User: An aspartate sits on a strand of this bacterial GYD family protein, just after a glycine-rich loop. How does a 78-residue minibinder meet that site?

Target: MARYVTLIRLTEQGAKGIKKSTGRARAFREAAGKAGVRVEAQYWTTGGYDGLLVVSAADEKNVLRCLTELAAAGNVHTETLQAFDAREFESIVGKRSSSIRPN

Starting binder: SLEEEERELARELREIRREAVELVESGASREALEEVAGDALELYFRAKLVARRRDTPRIRQLIEEAFELFRSVQRILS

Computed backbone of the complex, before any changes:
């Protein structure tokens, strides 16, 4: 299972069409699901970015395809980061004995 | 130019704010208020796009004002 965080910045087209962005997001989630990509979280944000996606799939090629198609629609620019939750990260760095566990 | 884009955004913000005040004072429909809130939000994101190319105090002020206008209308809608 591969997980990614995709940071979103709107294009001029995307910003002008912001009133339709929730519909675009629902369409993306549906199309991604059909391609074996789960959208675990999605937000519109303030600050230096305009939005955020968390996606996962068993086959990372499907993530790349979905994100390529998202970018090709011309409403967003994306920056994609591979991401690990705490369990996944512990398996990478090795288990540690700890009496304190943040959430 | 980026300076022209800033002036255009400033003019649009004034127009959207004027429209929002008129709609609130006239007791306009929820749909009309949602539309003007959407216009303010659109301006907010367009201003952020300009700021990414050239970050100035003026564009930062426009970003803040557009978002505050959006929030002000949303509070009326809630």
């Amino acid at each position: 299972m591969a997980r990614y965080v995709t940071l979103i910045r709107l294009t001029e087209q995307g910003a002008k069409g912001i009133k339709k962005s929730t519909g675009r997001a629902r369409a993306f989630r549906e199309a991604a699901g059909k391609a074996g990509v789960r959208v675990e979280a999605q937000y519109w944000t303030t600050g230096g970015y305009d939005g955020l996606l968390v996606v996962s799939a068993a086959d990372e090629k499907n993530v790349l395809r979905c994100l390529t198609e998202l970018a090709a629609a011309g409403n967003v620019h994306t920056e994609t980061l591979q991401a690990f939750d705490a369990r996944e990260f512990e398996s990478i760095v090795g288990k540690r004995s700890s009496s304190i566990r943040p959430n | 130019s980026l300076e022209e884009e800033e002036r255009e955004l400033a003019r649009e913000l004034r127009e959207i704010r004027r429209e929002a005040v008129e709609l609130v004072e006239s007791g306009a429909s929820r749909e009309a208020l949602e539309e003007v809130a959407g216009d303010a939000l659109e301006l907010y994101f367009r201003a952020k796009l300009v700021a990414r190319r050239r970050d100035t105090p003026r564009i930062r002020q426009l970003i803040e004002e557009a978002f505050e206008l959006f929030r002000s209308v949303q509070r009326i809608l809630s």

Reply: Mainly through its second helix. Binder Lys48 and Arg52 form salt bridges with that aspartate, Asp50, while Phe45 lies against it and target Leu10, Ala15 and Ile18. Further along, binder Glu35 and Asp39 pair with target Lys19. All structures and binding effects here are computed and would need experiments to confirm them.

User: What does Y44F do?

Reply: It is predicted to improve binding. Tyr44, on the binder's second helix, only grazes target Thr45, Thr46 and Gly47, whereas Phe44 rests against Thr46. Losing the hydroxyl probably lets the ring settle against this loop without burying a polar group. The mutant becomes the parent sequence, the best design so far and the basis for comparison.

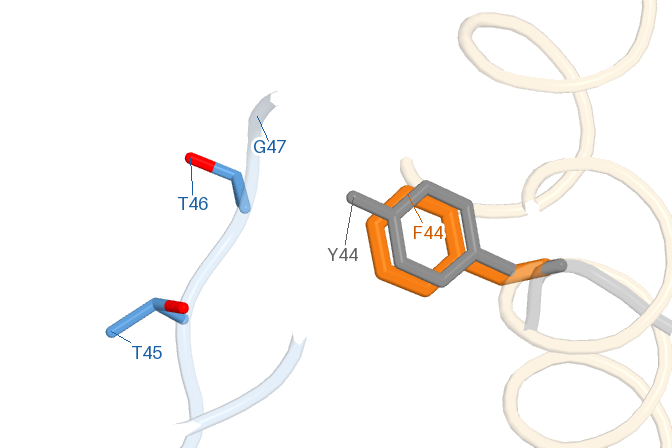
Y44F beside target Thr45, Thr46 and Gly47, with the old side chain gray, the new one orange and target residues blue. Here and below, any dashes link polar atoms that lie close in one sampled model; the text goes by what most predictions agree on, which may be fewer bonds.

User: How about G38E with K48Q?

Reply: This pair is predicted to impair binding severely, and no reliable bound arrangement emerges. Both sit on the second helix. Besides pairing with Asp50, Lys48 hydrogen-bonds to the backbone of target Thr45, Gly47 and Tyr49, and neutral glutamine cannot replace its charge. Glu38 might also crowd target Ile18 and Lys19, which the glycine skims. The parent sequence stays.

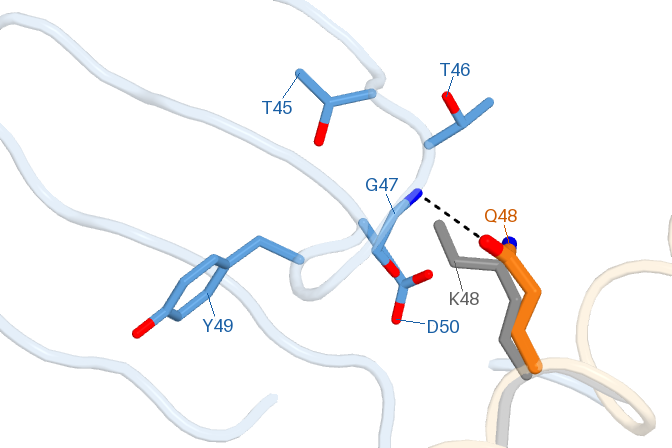
K48Q with target Thr45, Thr46, Gly47, Tyr49 and Asp50.

User: And E35N with L49A?

Reply: Predicted binding is essentially unchanged, so neither is kept. Asn35 loses the salt bridge to target Lys19. Ala49, also on the second helix, gives up leucine's contact with target Thr11 and Glu12 and just brushes Leu10. Binder Arg46 now leans on target Ala15 and Lys16, perhaps compensating, although binder Glu5 comes near the like-charged target Glu12.

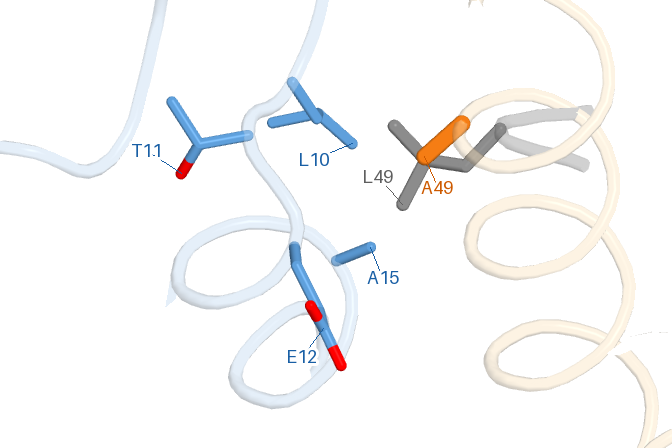
L49A with target Leu10, Thr11, Glu12 and Ala15.

User: What happens with D39G and F45I?

Reply: Together they are predicted to impair binding greatly, leaving the binder without a dependable placement. Glycine removes Asp39's salt bridge to target Lys19 and may loosen the helix. Isoleucine is hydrophobic, but probably cannot span target Leu10, Ile18 and Asp50 as the flat ring does. Either could be responsible, and both are dropped.

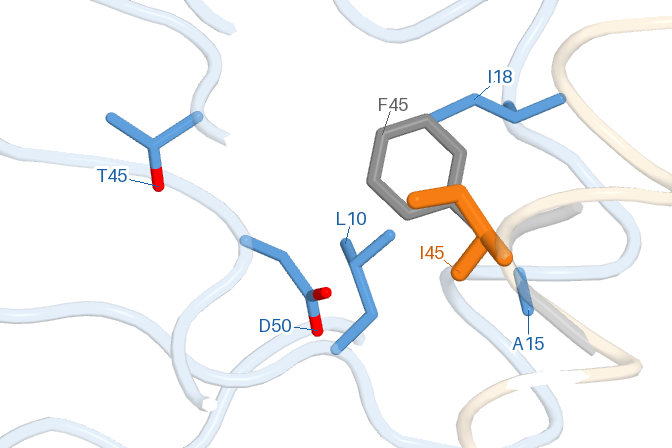
F45I with target Leu10, Ala15, Ile18, Thr45 and Asp50.

User: What about R46Y with K48M?

Reply: The mutant is predicted to impair binding sharply and is discarded. Its position on the target is uncertain. In the parent sequence, Arg46 on the second helix only lightly meets target Ala15 and Lys16. Methionine resembles Lys48 in shape but lacks the ammonium group that holds Asp50 and the loop backbone, making it the likelier cause.

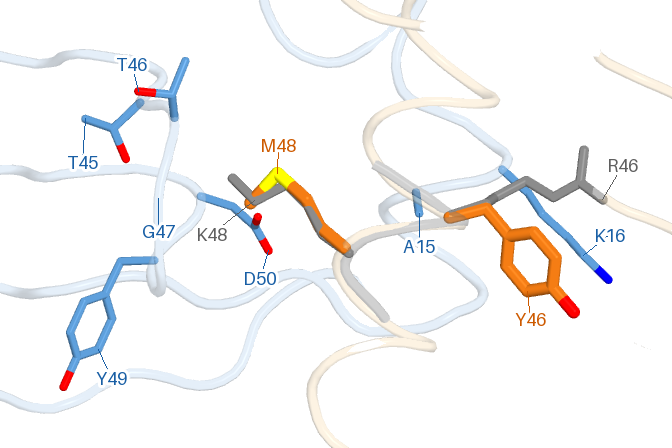
K48M and R46Y laid onto the earlier design's pose, with target Ala15, Lys16, Thr45, Thr46, Gly47, Tyr49 and Asp50.

User: Suppose D39K is combined with K48E?

Reply: These charge reversals are predicted to impair binding heavily, with no trustworthy complex, and are set aside. In the parent's arrangement, Lys39 would face target Lys19 and Glu48 would face target Asp50. The binder's net charge is preserved, but local attraction would become repulsion at each spot.

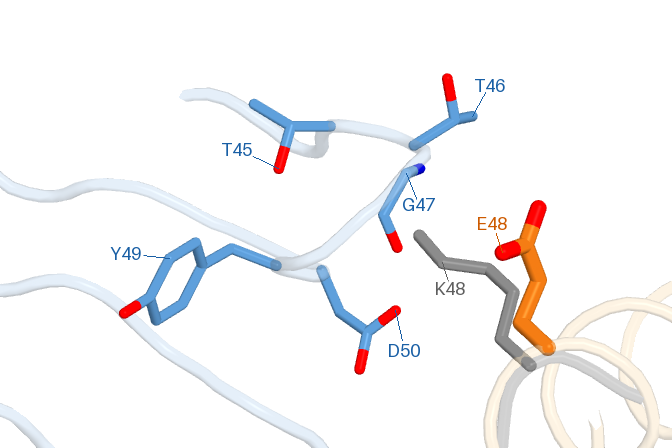
K48E with target Thr45, Thr46, Gly47, Tyr49 and Asp50.

User: How does F44R with F45I fare?

Reply: It is predicted to impair binding drastically and is not retained. The binder loses both the ring against target Thr46 and the ring across Leu10, Ile18 and Asp50. A charged, flexible arginine and a branched isoleucine seem poor substitutes, though the docking is too uncertain to show their contacts.

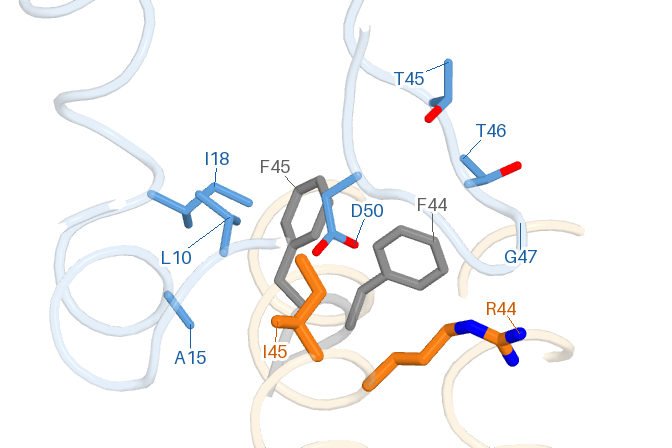
F45I and F44R with target Leu10, Ala15, Ile18, Thr45, Thr46, Gly47 and Asp50.

User: And E35H with G38K?

Reply: These are predicted to impair binding strongly, with no convincing docked structure, so the parent sequence stands. Histidine removes Glu35's salt bridge to target Lys19, but the Asn35 mutant tolerates that loss. Suspicion therefore falls more on Lys38, which would put bulk and positive charge beside Lys19.

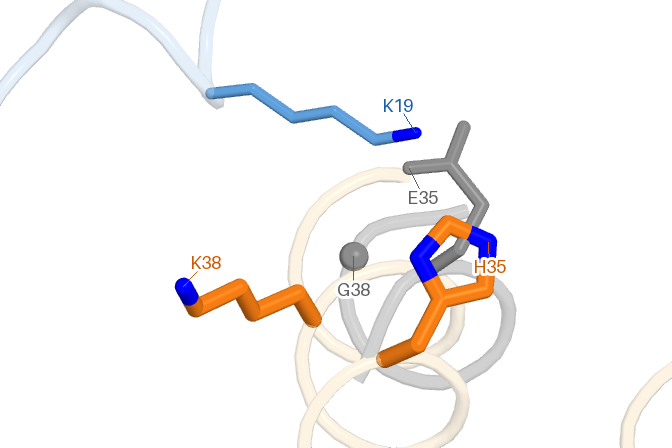
E35H and G38K near target Lys19.

User: What comes of E35D with A51K?

Reply: The pair is predicted to improve binding, and both enter the parent sequence. Asp35 keeps the salt bridge to target Lys19 with a shorter, less flexible side chain. Position 51, on the same helix, makes no lasting target contact as alanine or lysine. The contacts do not reveal which mutation helps.

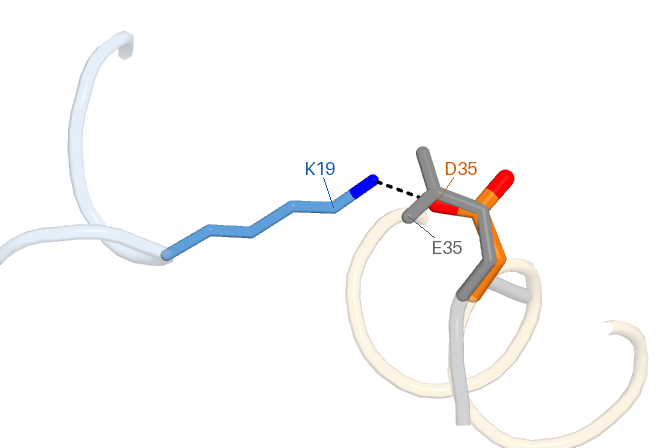
E35D beside target Lys19.

User: What about R7E with L49V?

Reply: This mutant is predicted to improve binding and becomes the parent sequence. Position 7, on the first helix, stays clear of the target. Val49 trades leucine's contact with target Thr11 and Glu12 for Leu10, and binder Arg46 settles against target Ala15 and Lys16. That Arg46 shift also accompanies Ala49, so a smaller residue may let the helix sit closer, though R7E could contribute.

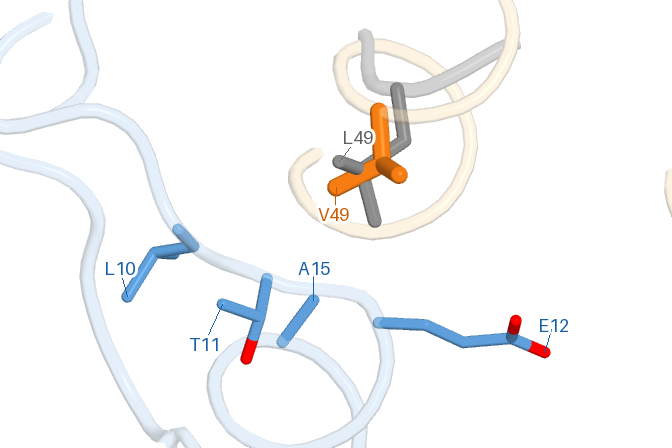
L49V with target Leu10, Thr11, Glu12 and Ala15.

User: How do F45T and R52Q behave together?

Reply: They are predicted to impair binding profoundly and are rejected. No bound position is credible. Threonine is probably too small to cover Phe45's patch. Arg52, on the second helix, pairs with target Asp50, hydrogen-bonds to the Gly48 backbone and lies along Arg9 despite their like charges. Glutamine has neither its reach nor its charge.

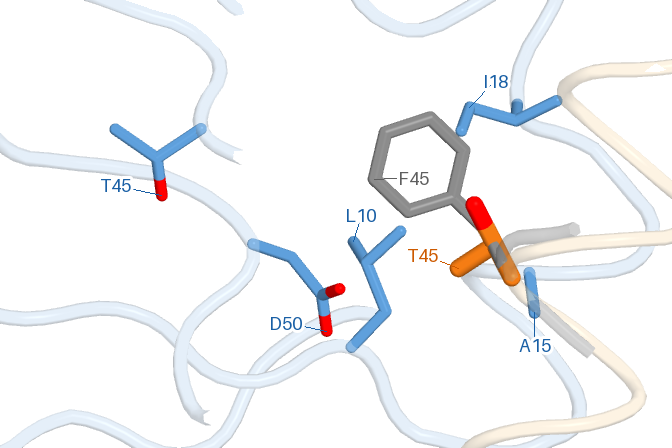
F45T with target Leu10, Ala15, Ile18, Thr45 and Asp50.

User: And E5K with I16T?

Reply: Both are carried forward, as the combination is predicted to improve binding. On the first helix, Glu5 has no stable target contact, whereas Lys5 forms a salt bridge with target Glu12. Binder Asp35 also gains a hydrogen bond to the backbone of target Lys19. Position 16, also on the first helix, stays off the interface, so the new charge pair is the likelier explanation.

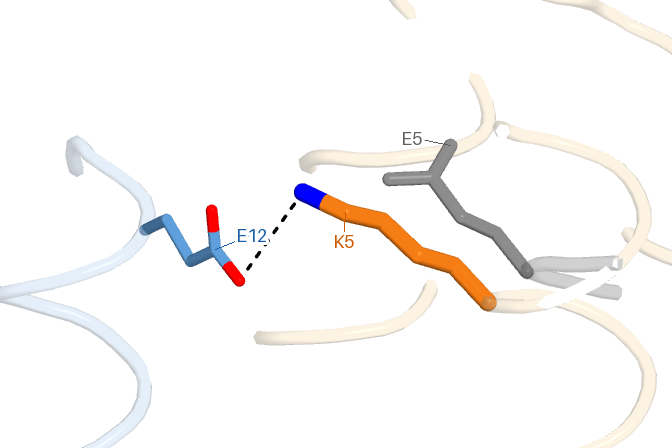
E5K beside target Glu12.

User: What does R52S do alone?

Reply: It is predicted to impair binding greatly, so arginine stays. Ser52 makes no steady contact with the target, losing the Asp50 salt bridge, the Gly48 backbone bond and the contact along Arg9. With nothing else mutated, this suggests that those interactions far outweigh any repulsion from target Arg9.

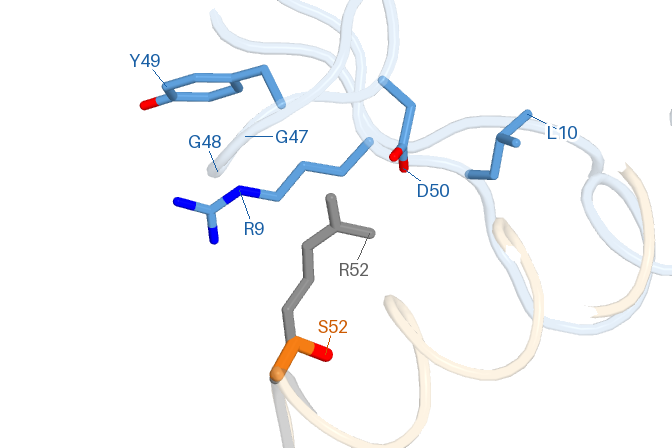
R52S with target Arg9, Leu10, Gly47, Gly48, Tyr49 and Asp50.

User: How about E34Q with Q74A?

Reply: Binding is predicted to stay about the same, and the parent sequence is unchanged. These positions, on the second and third helices respectively, make no persistent target contact before or after, which probably explains the tolerance.

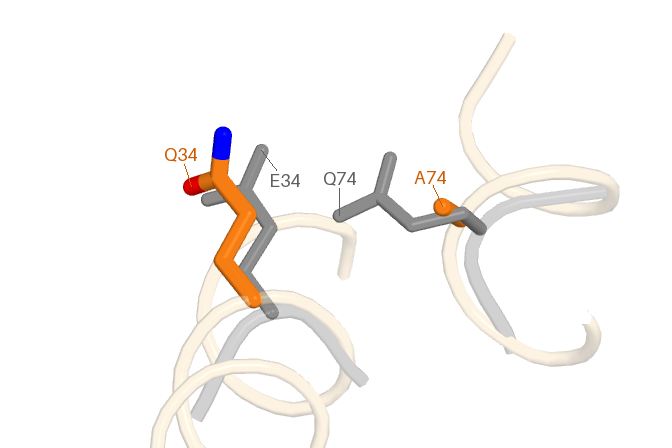
E34Q and Q74A, with no target residue close enough to draw.

User: What happens with K48S and F67Y?

Reply: They are predicted to impair binding and are not kept. Ser48 only grazes target Asp50, losing the salt bridge and backbone bonds. On the third helix, Tyr67 makes less contact with target Thr46 than phenylalanine does. Binder Arg52 gains a hydrogen bond to the target's Gly47 backbone, perhaps one reason the setback is milder than in the other Lys48 mutants.

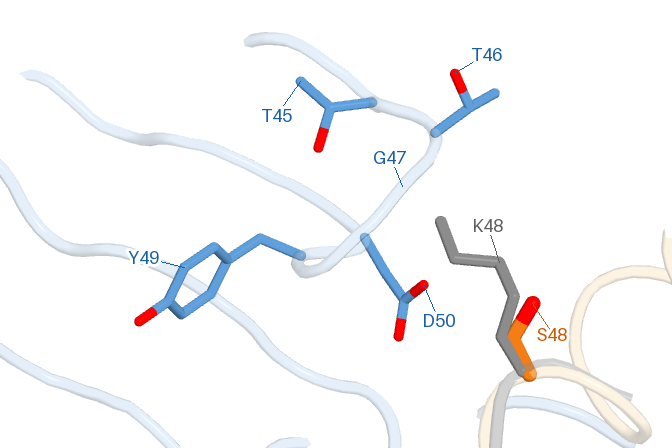
K48S with target Thr45, Thr46, Gly47, Tyr49 and Asp50.

User: And R54L?

Reply: It is predicted to have little effect on binding and is not adopted. Position 54 lies in the loop after the second helix, where neither arginine nor leucine engages the target. Unlike that of nearby Arg52, its charge appears dispensable.

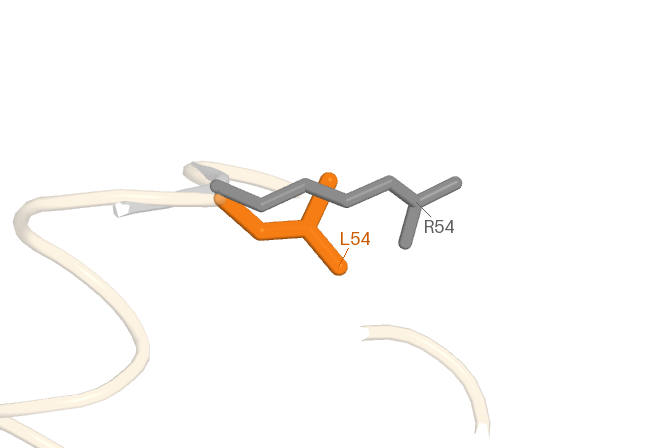
R54L, with no target residue near enough to show.

User: What about E12M with I59A?

Reply: The mutant is predicted to impair binding severely and is dropped. Neither binder position, on the first and third helices respectively, contacts the target consistently. Elsewhere, Asp35 loses its backbone bond to target Lys19, and Arg46 approaches the like-charged target Lys16. These shifts hardly explain so large an effect, though shrinking Ile59 might disturb the binder's own core.

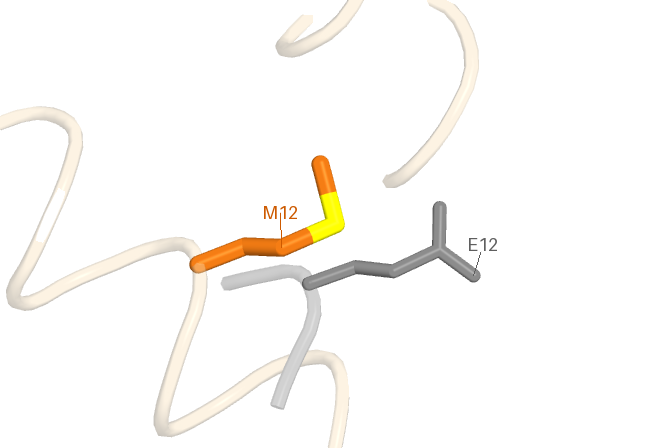
E12M with the old binder laid onto the new pose and no target residue close enough to draw.

User: How does D35T with F45H fare?

Reply: It is predicted to impair binding substantially, and the parent sequence stays. Thr35 loses both the salt bridge and the backbone bond to target Lys19. His45 still meets target Leu10, Ala15, Ile18 and Asp50, and even hydrogen-bonds to Asp50. Burying a polar ring against hydrophobic residues may cost more than that bond returns, but D35T could share the blame.

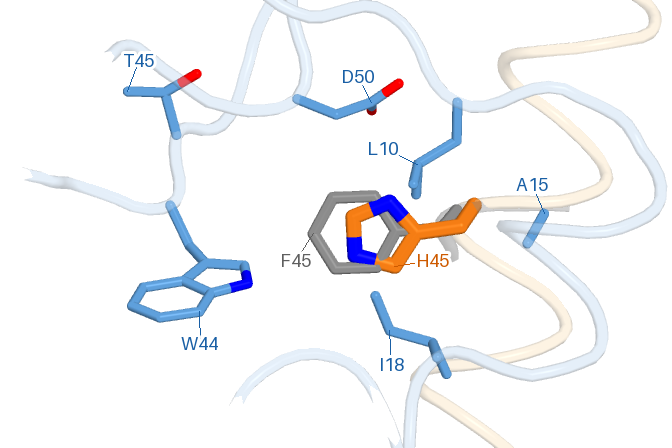
F45H with target Leu10, Ala15, Ile18, Trp44, Thr45 and Asp50.

User: And E42D with F45H?

Reply: These too are predicted to impair binding greatly and are discarded. This time no reliable complex emerges. Glu42, on the second helix, lies against target Lys16 and Ile18. Aspartate would offer less nonpolar surface there, possibly compounding the loss of Phe45.

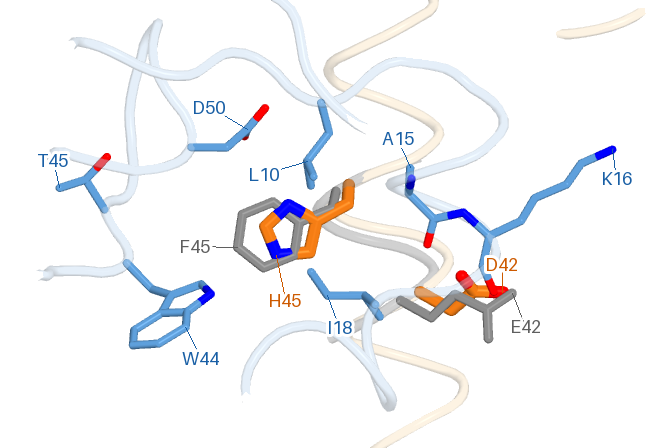
F45H and E42D with target Leu10, Ala15, Lys16, Ile18, Trp44, Thr45 and Asp50.

User: Which design comes out best overall?

Reply: The one carrying E5K, R7E, I16T, E35D, Y44F, L49V and A51K. It is predicted to bind far better than the starting binder, with a confidently modelled interface.

Final binder: SLEEKEEELARELRETRREAVELVESGASREALEDVAGDALELFFRAKVVKRRRDTPRIRQLIEEAFELFRSVQRILS

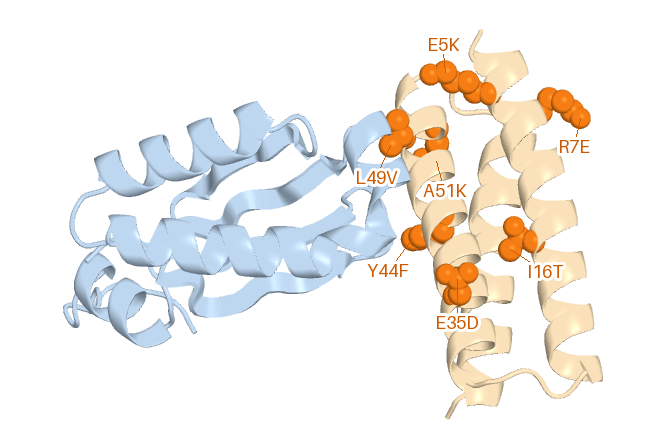
The whole final complex, with the target pale blue, the binder pale orange and side chains that differ from the start as orange spheres.

User: What does this target want from a binder?

Reply: The predictions favor long, positive side chains at binder positions 48 and 52, where lysine and arginine pair with target Asp50 and hydrogen-bond to the adjoining loop's backbone. They also favor a large, nonpolar ring at 45, over target Leu10, Ala15 and Ile18. The evidence is cleanest for Arg52, since Lys48 and Phe45 are only replaced alongside other mutations.

Around that center, the preferred design places Phe44 and Phe67 against target Thr46, and Glu42 and Arg46 along the helix carrying target Lys16. A compact Val49 ends up against target Glu12. Charges complement the target at the edges, with Asp35 and Asp39 facing Lys19 and Lys5 facing Glu12.

The predictions argue against neutral or acidic residues at 48, short neutral ones at 52, and branched or polar ones at 45. More tentatively, they discourage bulky charged residues at 38, losing the acid at 39, and trimming hydrophobic residues such as Ile59 that may support the binder's fold.